Mutating an antibody Fv against TsaE

The target is the tRNA threonylcarbamoyladenosine biosynthesis protein TsaE from the Patescibacteria group.

Target sequence: MKKILNSPIETEEFGWEFAQTLKTRQDTATIVALEGNLGSGKTTFVQAVAKALGVKEHLTSPTFVIMKPYELHDQLFKRLIHVDAYRLKHGEELTRLAWPRYANDPGNIIFIEWPEHVADILPADAKKIALTFIDEHTRGIEL

Starting heavy chain (HC) and light chain (LC), each numbered sequentially: VH: QVQLVQSGAEVKKPGSSVKVSCKASGGTSDNYAFSWVRQAPGQGLEWMGGILVVLDIKNYAQKFQGRVTITADESTSTAYMELSSLRSEDTAVYYCARNKEFENYFAFWGQGTLVTVSS VL: DIQMTQSPSSLSASVGDRVTITCRASQSIDGDLNWYQQKPGKAPKLLIYAASNLYSGVPSRFSGSGSGTDFTLTISSLQPEDFATYYCQQHKRLPLTFGQGTKVEIK

In silico complex, binder last:
């Protein structure tokens, strides 16, 4: 599916719609791999989904700390994990950040920016979302 | 509660190096980042660089690239900052700061170390 | 690097006044902004994180707002202990950068 998001409101609406499509897995976390260059709206999309899942605080880029969990209440998932793999070179580095604990918990939904840097540890059936910069107010999103 | 204790004040000559230590106590170091922030007399705060300890990933502000080295010793819960080729404008208070685990803010700060560079 | 510019560089106000300090980023940082307070001779102290979240133990007279490039720290009713220098700091991208500071003096 391809869609054009022409405003922050459309991004929030799409984030809510995407959240409604999510289902837990039997034994492992739900993993969403976000592809796209800097400025393509990856973090903004995670913010929109997090808002739909009831995260009250403004979700911020993990940046220096690489990984940030958010506790969820009264939701399909127990926890949202936001990962920024930009500075990583291998999936082994995520293992040292306790990735297996998060990835093997079906209560978790995990969003990974720059998934290509850790592709070696991502499951083949991870959900892939590609975002593209179109202009200052407009982004493309492809599922 | 995490506490950060830094090494004592130093007086250095131009051209020399200084190594400041920052020992953490009262917590764990998993997924922690140490940063070094300096403040010259009457001036603002300036981030020099930091280290994500568990991965040994280091980043430096470009102004200090080539002169600063940041390291950590996980066994002693101690971070270090070494600044070489000192000049008078390096006279400052040097703070270590630490993120609360998983957070992108400096919740914990050392007491500061005055480094005076004088001829 | 992302440059952070604070306004004003200093101000004087009376106890009870509403004080507003602004911080502008040279490019969008979304909500990746922290505010610190520093008193003379002391290390900085976190006040606000993620643009608007009050850190634990910080008095409710402090608040933060903004997103994108323009941010504001507000002290709703200035107290004598609020005499300090205030710094904004972005964490959208490395290197981490601070604003130049705003000194608040109490008349």
């Amino acid at each position: 599916m391809k869609k054009i998001l022409n405003s922050p409101i459309e991004t929030e609406e799409f984030g809510w719609e995407f959240a409604q499509t999510l289902k837990t897995r039997q034994d492992t976390a739900t993993i969403v791999a976000l592809e796209g260059n800097l400025g393509s709206g990856k973090t903004t999309f995670v913010q929109a989904v997090a808002k739909a899942l009831g995260v009250k605080e403004h979700l911020t880029s993990p940046t220096f700390v690489i990984m940030k969990p958010y506790e969820l209440h009264d939701q399909l998932f127990k926890r949202l994990i936001h990962v920024d793999a930009y500075r990583l070179k291998h999936g082994e580095e995520l293992t040292r950040l306790a990735w297996p604990r998060y990835a093997n918990d079906p209560g978790n939904i995990i969003f990974i920016e720059w998934p290509e840097h850790v592709a070696d540890i991502l499951p083949a059936d991870a959900k892939k979302i590609a975002l593209t910069f179109i202009d200052e107010h407009t982004r493309g999103i492809e599922l | 509660q995490v506490q950060l204790v830094q090494s004592g004040a130093e007086v250095k000559k131009p051209g020399s190096s200084v190594k400041v230590s920052c020992k953490a106590s009262g917590g764990t170091s998993d997924n922690y980042a140490f940063s070094w922030v300096r403040q010259a007399p009457g001036q603002g705060l300036e981030w020099m660089g930091g280290i994500l300890v568990v991965l040994d990933i280091k980043n430096y502000a470009q102004k200090f690239q080539g002169r600063v080295t940041i390291t950590a010793d996980e066994s002693t819960s101690t971070a270090y900052m070494e600044l070489s080729s000192l000049r008078s404008e390096d006279t400052a208070v040097y703070y270590c700061a630490r993120n609360k685990e998983f957070e992108n803010y400096f919740a914990f700060w050392g007491q500061g170390t005055l480094v005076t560079v004088s001829s | 690097d992302i440059q952070m510019t604070q306004s004003p560089s200093s101000l004087s106000a009376s106890v009870g006044d509403r004080v507003t300090i602004t911080c502008r980023a040279s490019q969008s940082i979304d909500g990746d902004l922290n505010w610190y307070q520093q008193k003379p001779g002391k290390a900085p102290k976190l006040l606000i994180y993620a643009a608007s979240n009050l850190y634990s133990g910080v008095p409710s007279r402090f608040s933060g707002s903004g997103s994108g490039t323009d941010f504001t720290l507000t002290i709703s009713s200035l107290q004598p202990e609020d005499f300090a220098t205030y710094y904004c700091q972005q964490h959208k991208r490395l290197p981490l950068t601070f604003g130049q500071g705003t000194k608040v003096e109490i008349k």

All structures here are models, and every effect on binding is predicted from them rather than measured.

Design 1. The predicted binding outcome for LC R93K, with the starting design as the running best, is a wash. Arginine and lysine at this CDR-L3 position both rest against target L38, and HC V54 picks up contact with target R96. Both side chains have a long aliphatic stem, which is probably all the leucine needs. The mutation is not kept.

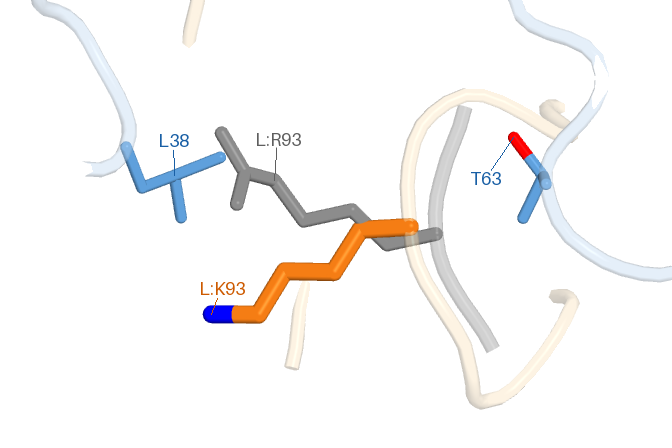
LC R93K is shown with target L38 and T63, with the old side chain in gray, the new one in orange and target residues in blue. Dashes in these pictures mark polar contacts in a single prediction; a bond that most other predictions lack is treated as absent in the text.

Design 2. The binder is changed by LC D30T, and no net effect on binding is predicted. The CDR-L1 aspartate only grazes target H58, and threonine just as lightly brushes target T44 and Q47. The position seems too peripheral for the lost charge to matter, and LC D30 stays.

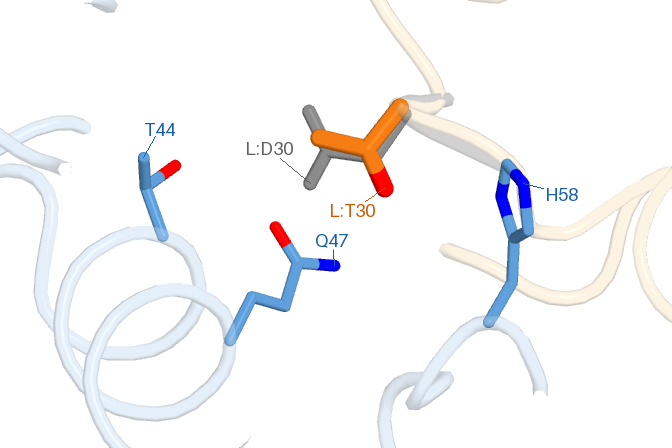
LC D30T is shown with target T44, Q47 and H58.

Design 3. With HC I57V, the binder is expected to bind less tightly. In CDR-H2, isoleucine makes glancing contact with target I66, R87, L88 and E93, while the shorter valine reaches only E93. Even these faint contacts may add up to something useful. The running best is unchanged.

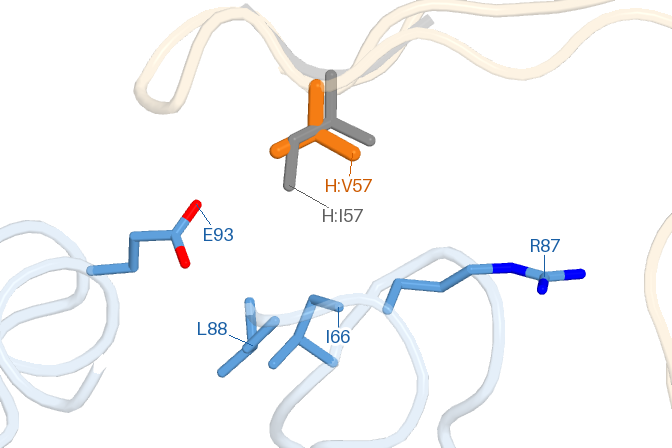
HC I57V is shown with target I66, R87, L88 and E93.

Design 4. For HC F102Y, the computed result against the running best is a draw. The CDR-H3 phenylalanine lies against target P69, and tyrosine keeps that contact while extending to target K68. The shared ring presumably does the work, since the added hydroxyl finds no hydrogen bond to the target. HC F102 is retained.

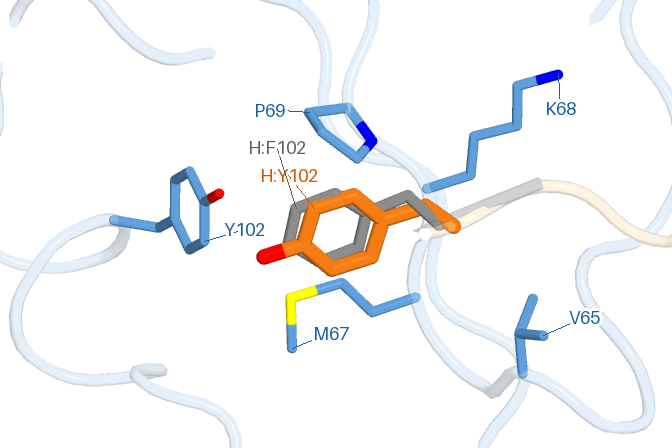
HC F102Y is shown with target V65, M67, K68, P69 and Y102.

Design 5. The binder receives HC A33Y, and what follows in the prediction is stronger binding. Both residues at this CDR-H1 position touch target F64, but an aromatic ring offers far more surface than a methyl group, a likely source of the gain. HC N104 also shifts, gaining contact with F64 and hydrogen bonds to target T60 and K68 while giving up its bond to the target S61 backbone. HC N59 loses its hydrogen bond to target R87, and HC N99 leaves target V65. This design becomes the running best.

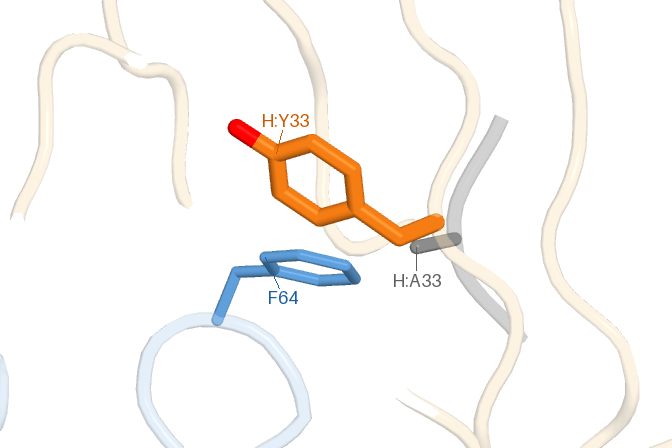
HC A33Y is shown with target F64.

Design 6. With HC N104Q, the binder is expected to bind about as tightly as the running best. The CDR-H3 asparagine hydrogen-bonds to target T60, K68 and the P62 backbone. The longer glutamine bonds instead to the backbone of target S61, T63 and F64, and lies against P62, F64 and V65. Meanwhile LC D32 and LC K92 lose hydrogen bonds to target S61, and HC E103 comes near the like-charged target E57. Gains and losses appear to cancel, and the mutation is dropped.

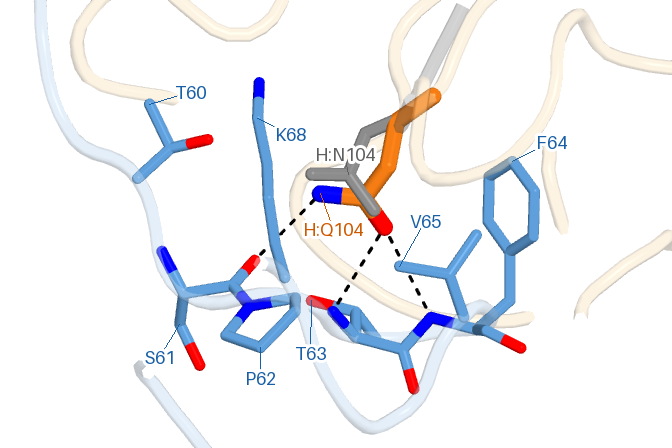
HC N104Q is shown with target T60, S61, P62, T63, F64, V65 and K68.

Design 7. The modelled outcome for HC N104E, relative to the running best, is a wash. Glutamate trades the asparagine's hydrogen bonds for others to the backbone of target T63, F64 and V65, and nestles along P62 through V65. HC F102 gains contact with target K68, while HC E103 again approaches target E57. Exposed backbone groups may let this loop accept different polar partners. HC N104 remains.

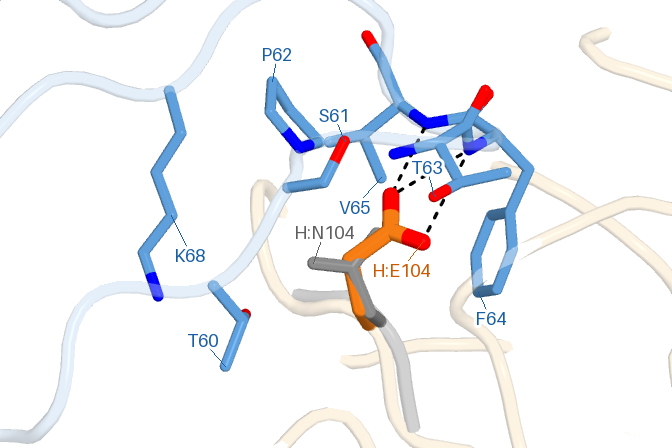
HC N104E is shown with target T60, S61, P62, T63, F64, V65 and K68.

Design 8. The binder is changed by HC N31S, with no net effect on predicted binding. The CDR-H1 asparagine hydrogen-bonds to the target V65 backbone, whereas serine makes no lasting contact with the target. That bond apparently contributes little, perhaps because water can replace it. The running best stands.

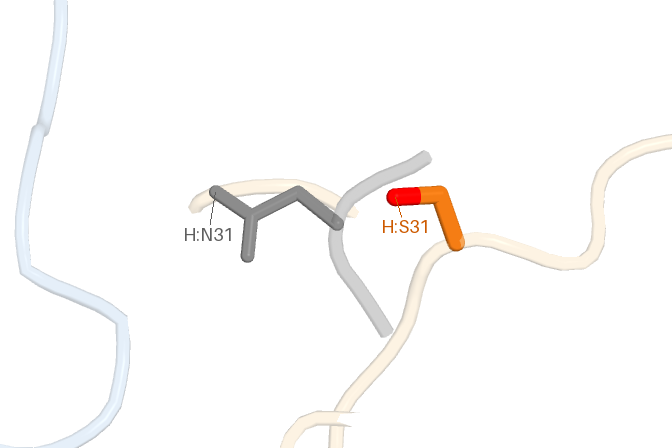
HC N31S is shown with the old binder laid onto the new pose, and no target residue is close enough to be drawn.

Design 9. With HC I57Q, the binder is expected to bind more tightly. Isoleucine now only skims target L88 and E93, whereas glutamine forms a hydrogen bond to the target R87 backbone. HC V54 also gains contact with target L97, and LC L94 with target F64. Together with the valine result, this suggests that the position rewards reach, especially with a polar tip. The mutation joins HC A33Y in the running best.

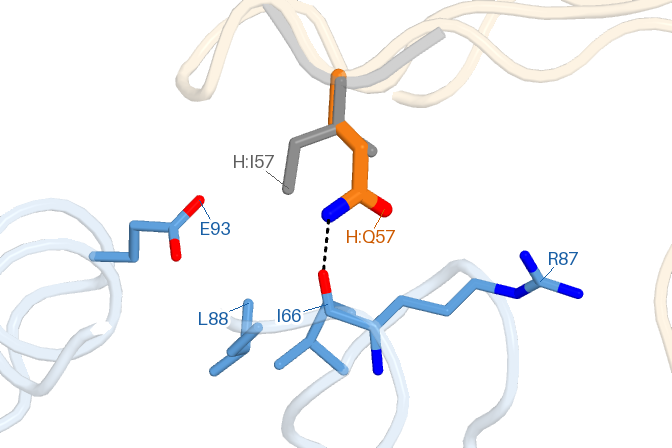
HC I57Q is shown with target I66, R87, L88 and E93.

Design 10. The predicted binding outcome for LC L96Y, compared with the running best, is a loss. Like the CDR-L3 leucine, tyrosine contacts target F64, and it adds a hydrogen bond to the target T63 backbone. HC L52 gains contact with target V65 and I66, and HC Q57 a bond to target R87. However, HC N104 loses its bonds to target T60 and the P62 backbone, and LC D32 its bond to the target S61 side chain. The larger ring may disturb the fit of this loop, and LC L96 stays.

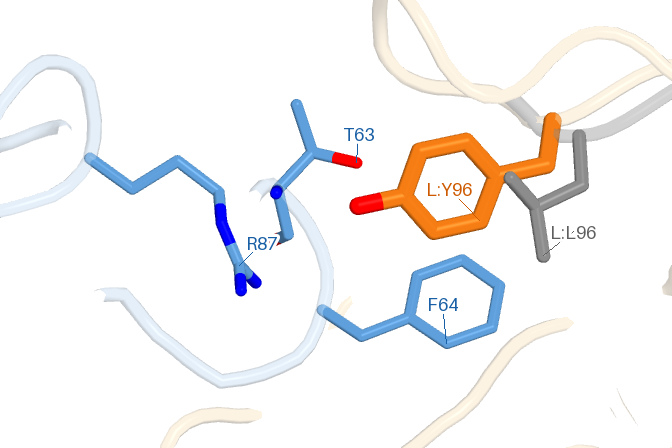
LC L96Y is shown with target T63, F64 and R87.

Design 11. The binder takes LC H91M, and what follows for predicted binding is severe impairment. The CDR-L3 histidine sits against target T60 and uses its own backbone to hydrogen-bond to target T63. Methionine does neither and contacts target F64 instead. HC Y33 loses F64, HC L55 loses target L97, and HC N104 loses its bond to T60. New bonds from HC Q57 and HC N59 to target R87, and contact between HC F102 and target K68, do not compensate. The histidine probably helps seat both chains, and it is retained.

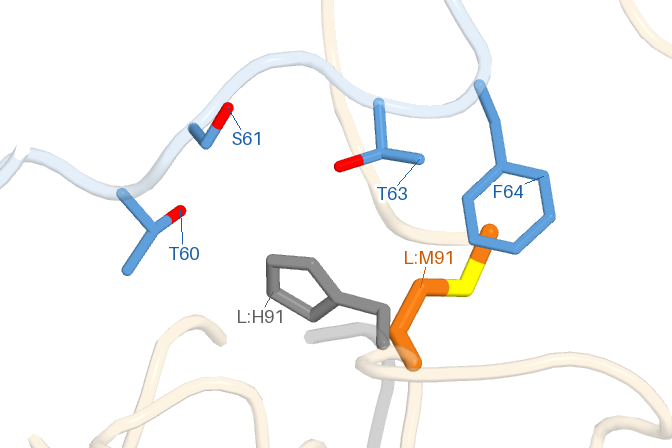
LC H91M is shown with target T60, S61, T63 and F64.

Design 12. With LC G31Q, binding is expected to be about as tight as before. The CDR-L1 glycine makes only faint contact with target H58 and T60, while glutamine leans on H58 and hydrogen-bonds to it. The contacts do not explain why this brings no benefit. The mutation is not carried forward.

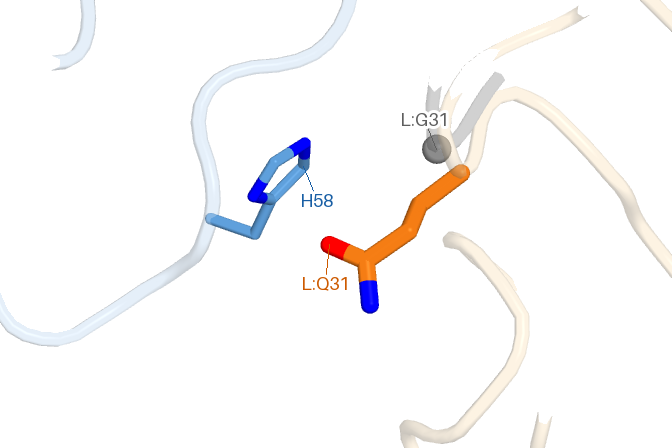
LC G31Q is shown with target H58.

Design 13. For HC N31H, the computed outcome against the running best is a tie. Asparagine here only brushes target L97, whereas histidine rests on it and hydrogen-bonds to the target V65 backbone. As with serine, changing the contacts at this position seems to count for little. HC N31 stays.

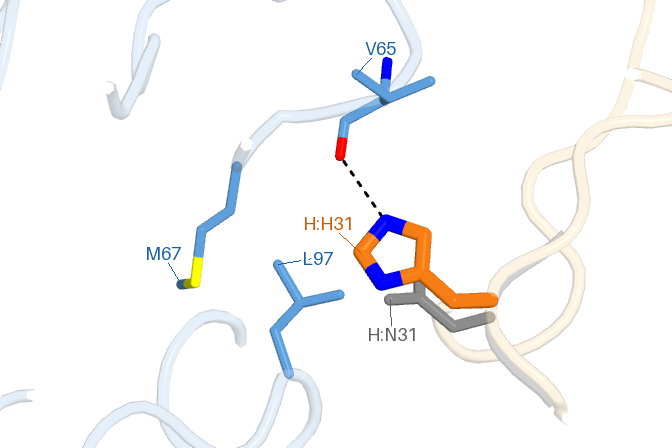
HC N31H is shown with target V65, M67 and L97.

Design 14. The binder is changed by LC L94N, and a large drop in binding is predicted. The CDR-L3 leucine fits against target F64 and R87, but asparagine leaves F64 and hardly reaches R87. HC N104 loses its bonds to target T60 and the P62 backbone, and LC K92 its bond to target S61. A polar amide is likely a poor substitute for nonpolar cover on the phenyl ring. The mutation is discarded.

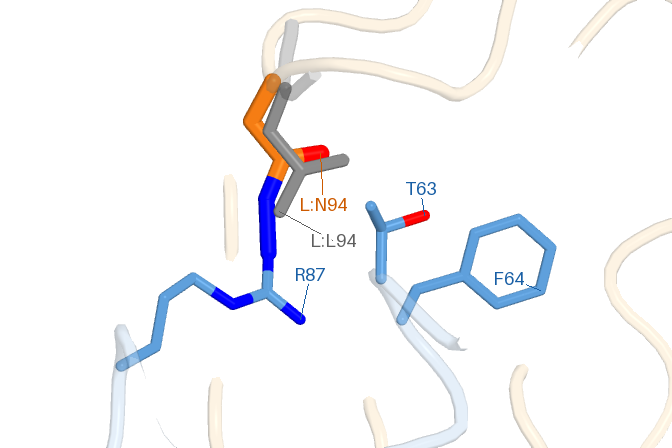
LC L94N is shown with target T63, F64 and R87.

Design 15. With HC L52D, the binder is expected to bind less tightly. The CDR-H2 leucine lightly touches target F64 and I66, while aspartate forms a salt bridge with target R87. HC Q57 gains a bond to R87, and HC N99 contact with F64. HC N104 trades its bonds to target T60 and the P62 backbone for one to the T63 backbone, and LC L94 loses F64. Placing a charge beside this hydrophobic patch may cost more than the salt bridge returns. HC L52 remains.

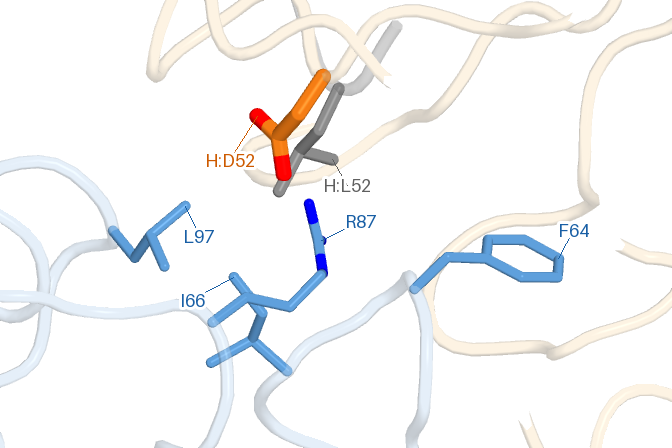
HC L52D is shown with target F64, I66, R87 and L97.

Design 16. The predicted outcome for HC N104T, set against the running best, is a wash. Threonine keeps the asparagine's contacts with target P62, F64 and V65 but lacks its hydrogen bonds to target T60 and the P62 backbone. With glutamine and glutamate also tolerated, occupying this spot seems to matter more than any particular bond. The running best is unchanged.

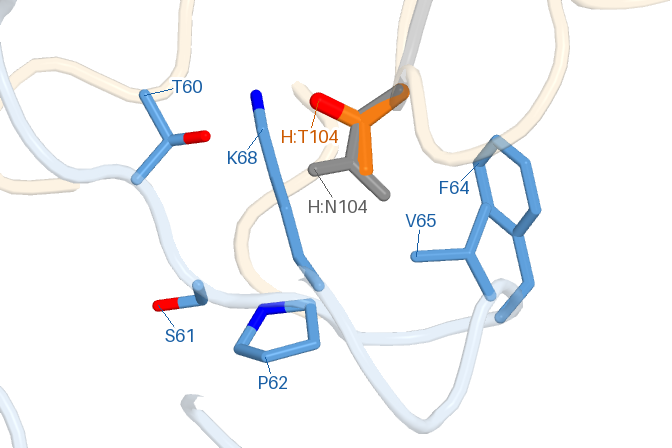
HC N104T is shown with target T60, S61, P62, F64, V65 and K68.

Design 17. The binder receives LC G31Y, and the models point to enhanced binding. Where glycine only grazes target H58 and T60, tyrosine lies against H58. LC D32 gains contact with target S61 and LC L94 with target T63, while HC N104 loses contact with target F64. Since glutamine also reaches H58 without a gain, the broad aromatic face may be what suits the histidine. This design becomes the running best.

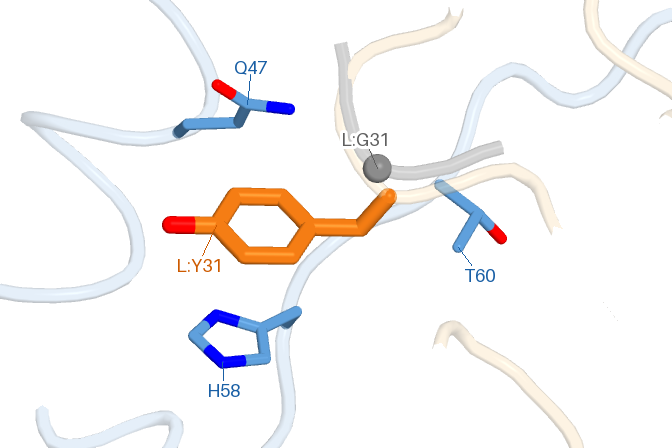
LC G31Y is shown with target Q47, H58 and T60.

The best design overall carries HC A33Y + HC I57Q + LC G31Y. It is predicted to bind far better than the starting design, and its interface is modelled with confidence.

Final sequences: VH: QVQLVQSGAEVKKPGSSVKVSCKASGGTSDNYYFSWVRQAPGQGLEWMGGILVVLDQKNYAQKFQGRVTITADESTSTAYMELSSLRSEDTAVYYCARNKEFENYFAFWGQGTLVTVSS VL: DIQMTQSPSSLSASVGDRVTITCRASQSIDYDLNWYQQKPGKAPKLLIYAASNLYSGVPSRFSGSGSGTDFTLTISSLQPEDFATYYCQQHKRLPLTFGQGTKVEIK

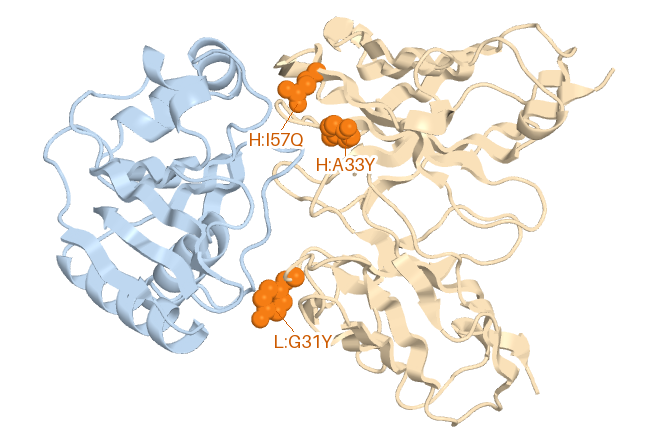
The whole final complex is shown with the target in pale blue, the binder in pale orange and the side chains that differ from the start as orange spheres.

The predictions favor a binder built around the target loop from H58 to I66. Target F64 is best surrounded by aromatic and aliphatic side chains, here HC Y33, HC F106, LC L94 and LC L96. Target T60, S61 and T63 take polar partners, supplied by LC H91, LC D32 and LC K92, while HC 104 accepts several polar residues.

Farther out, the models favor an aromatic ring at LC 31 against target H58 and a long polar side chain at HC 57 that reaches the target R87 backbone. Either phenylalanine or tyrosine at HC 102 suits target P69. The final model also pairs HC E103 with target K68 and sets HC V54 and HC L55 against target R96 and L97, though these binder positions are untested.

The predictions disfavor polar or charged replacements for the leucines near target F64, tyrosine at LC 96, methionine at LC 91 and shortening HC 57 to valine. An added hydrogen bond or salt bridge is no assurance of a predicted gain, particularly when the fit along the central loop suffers.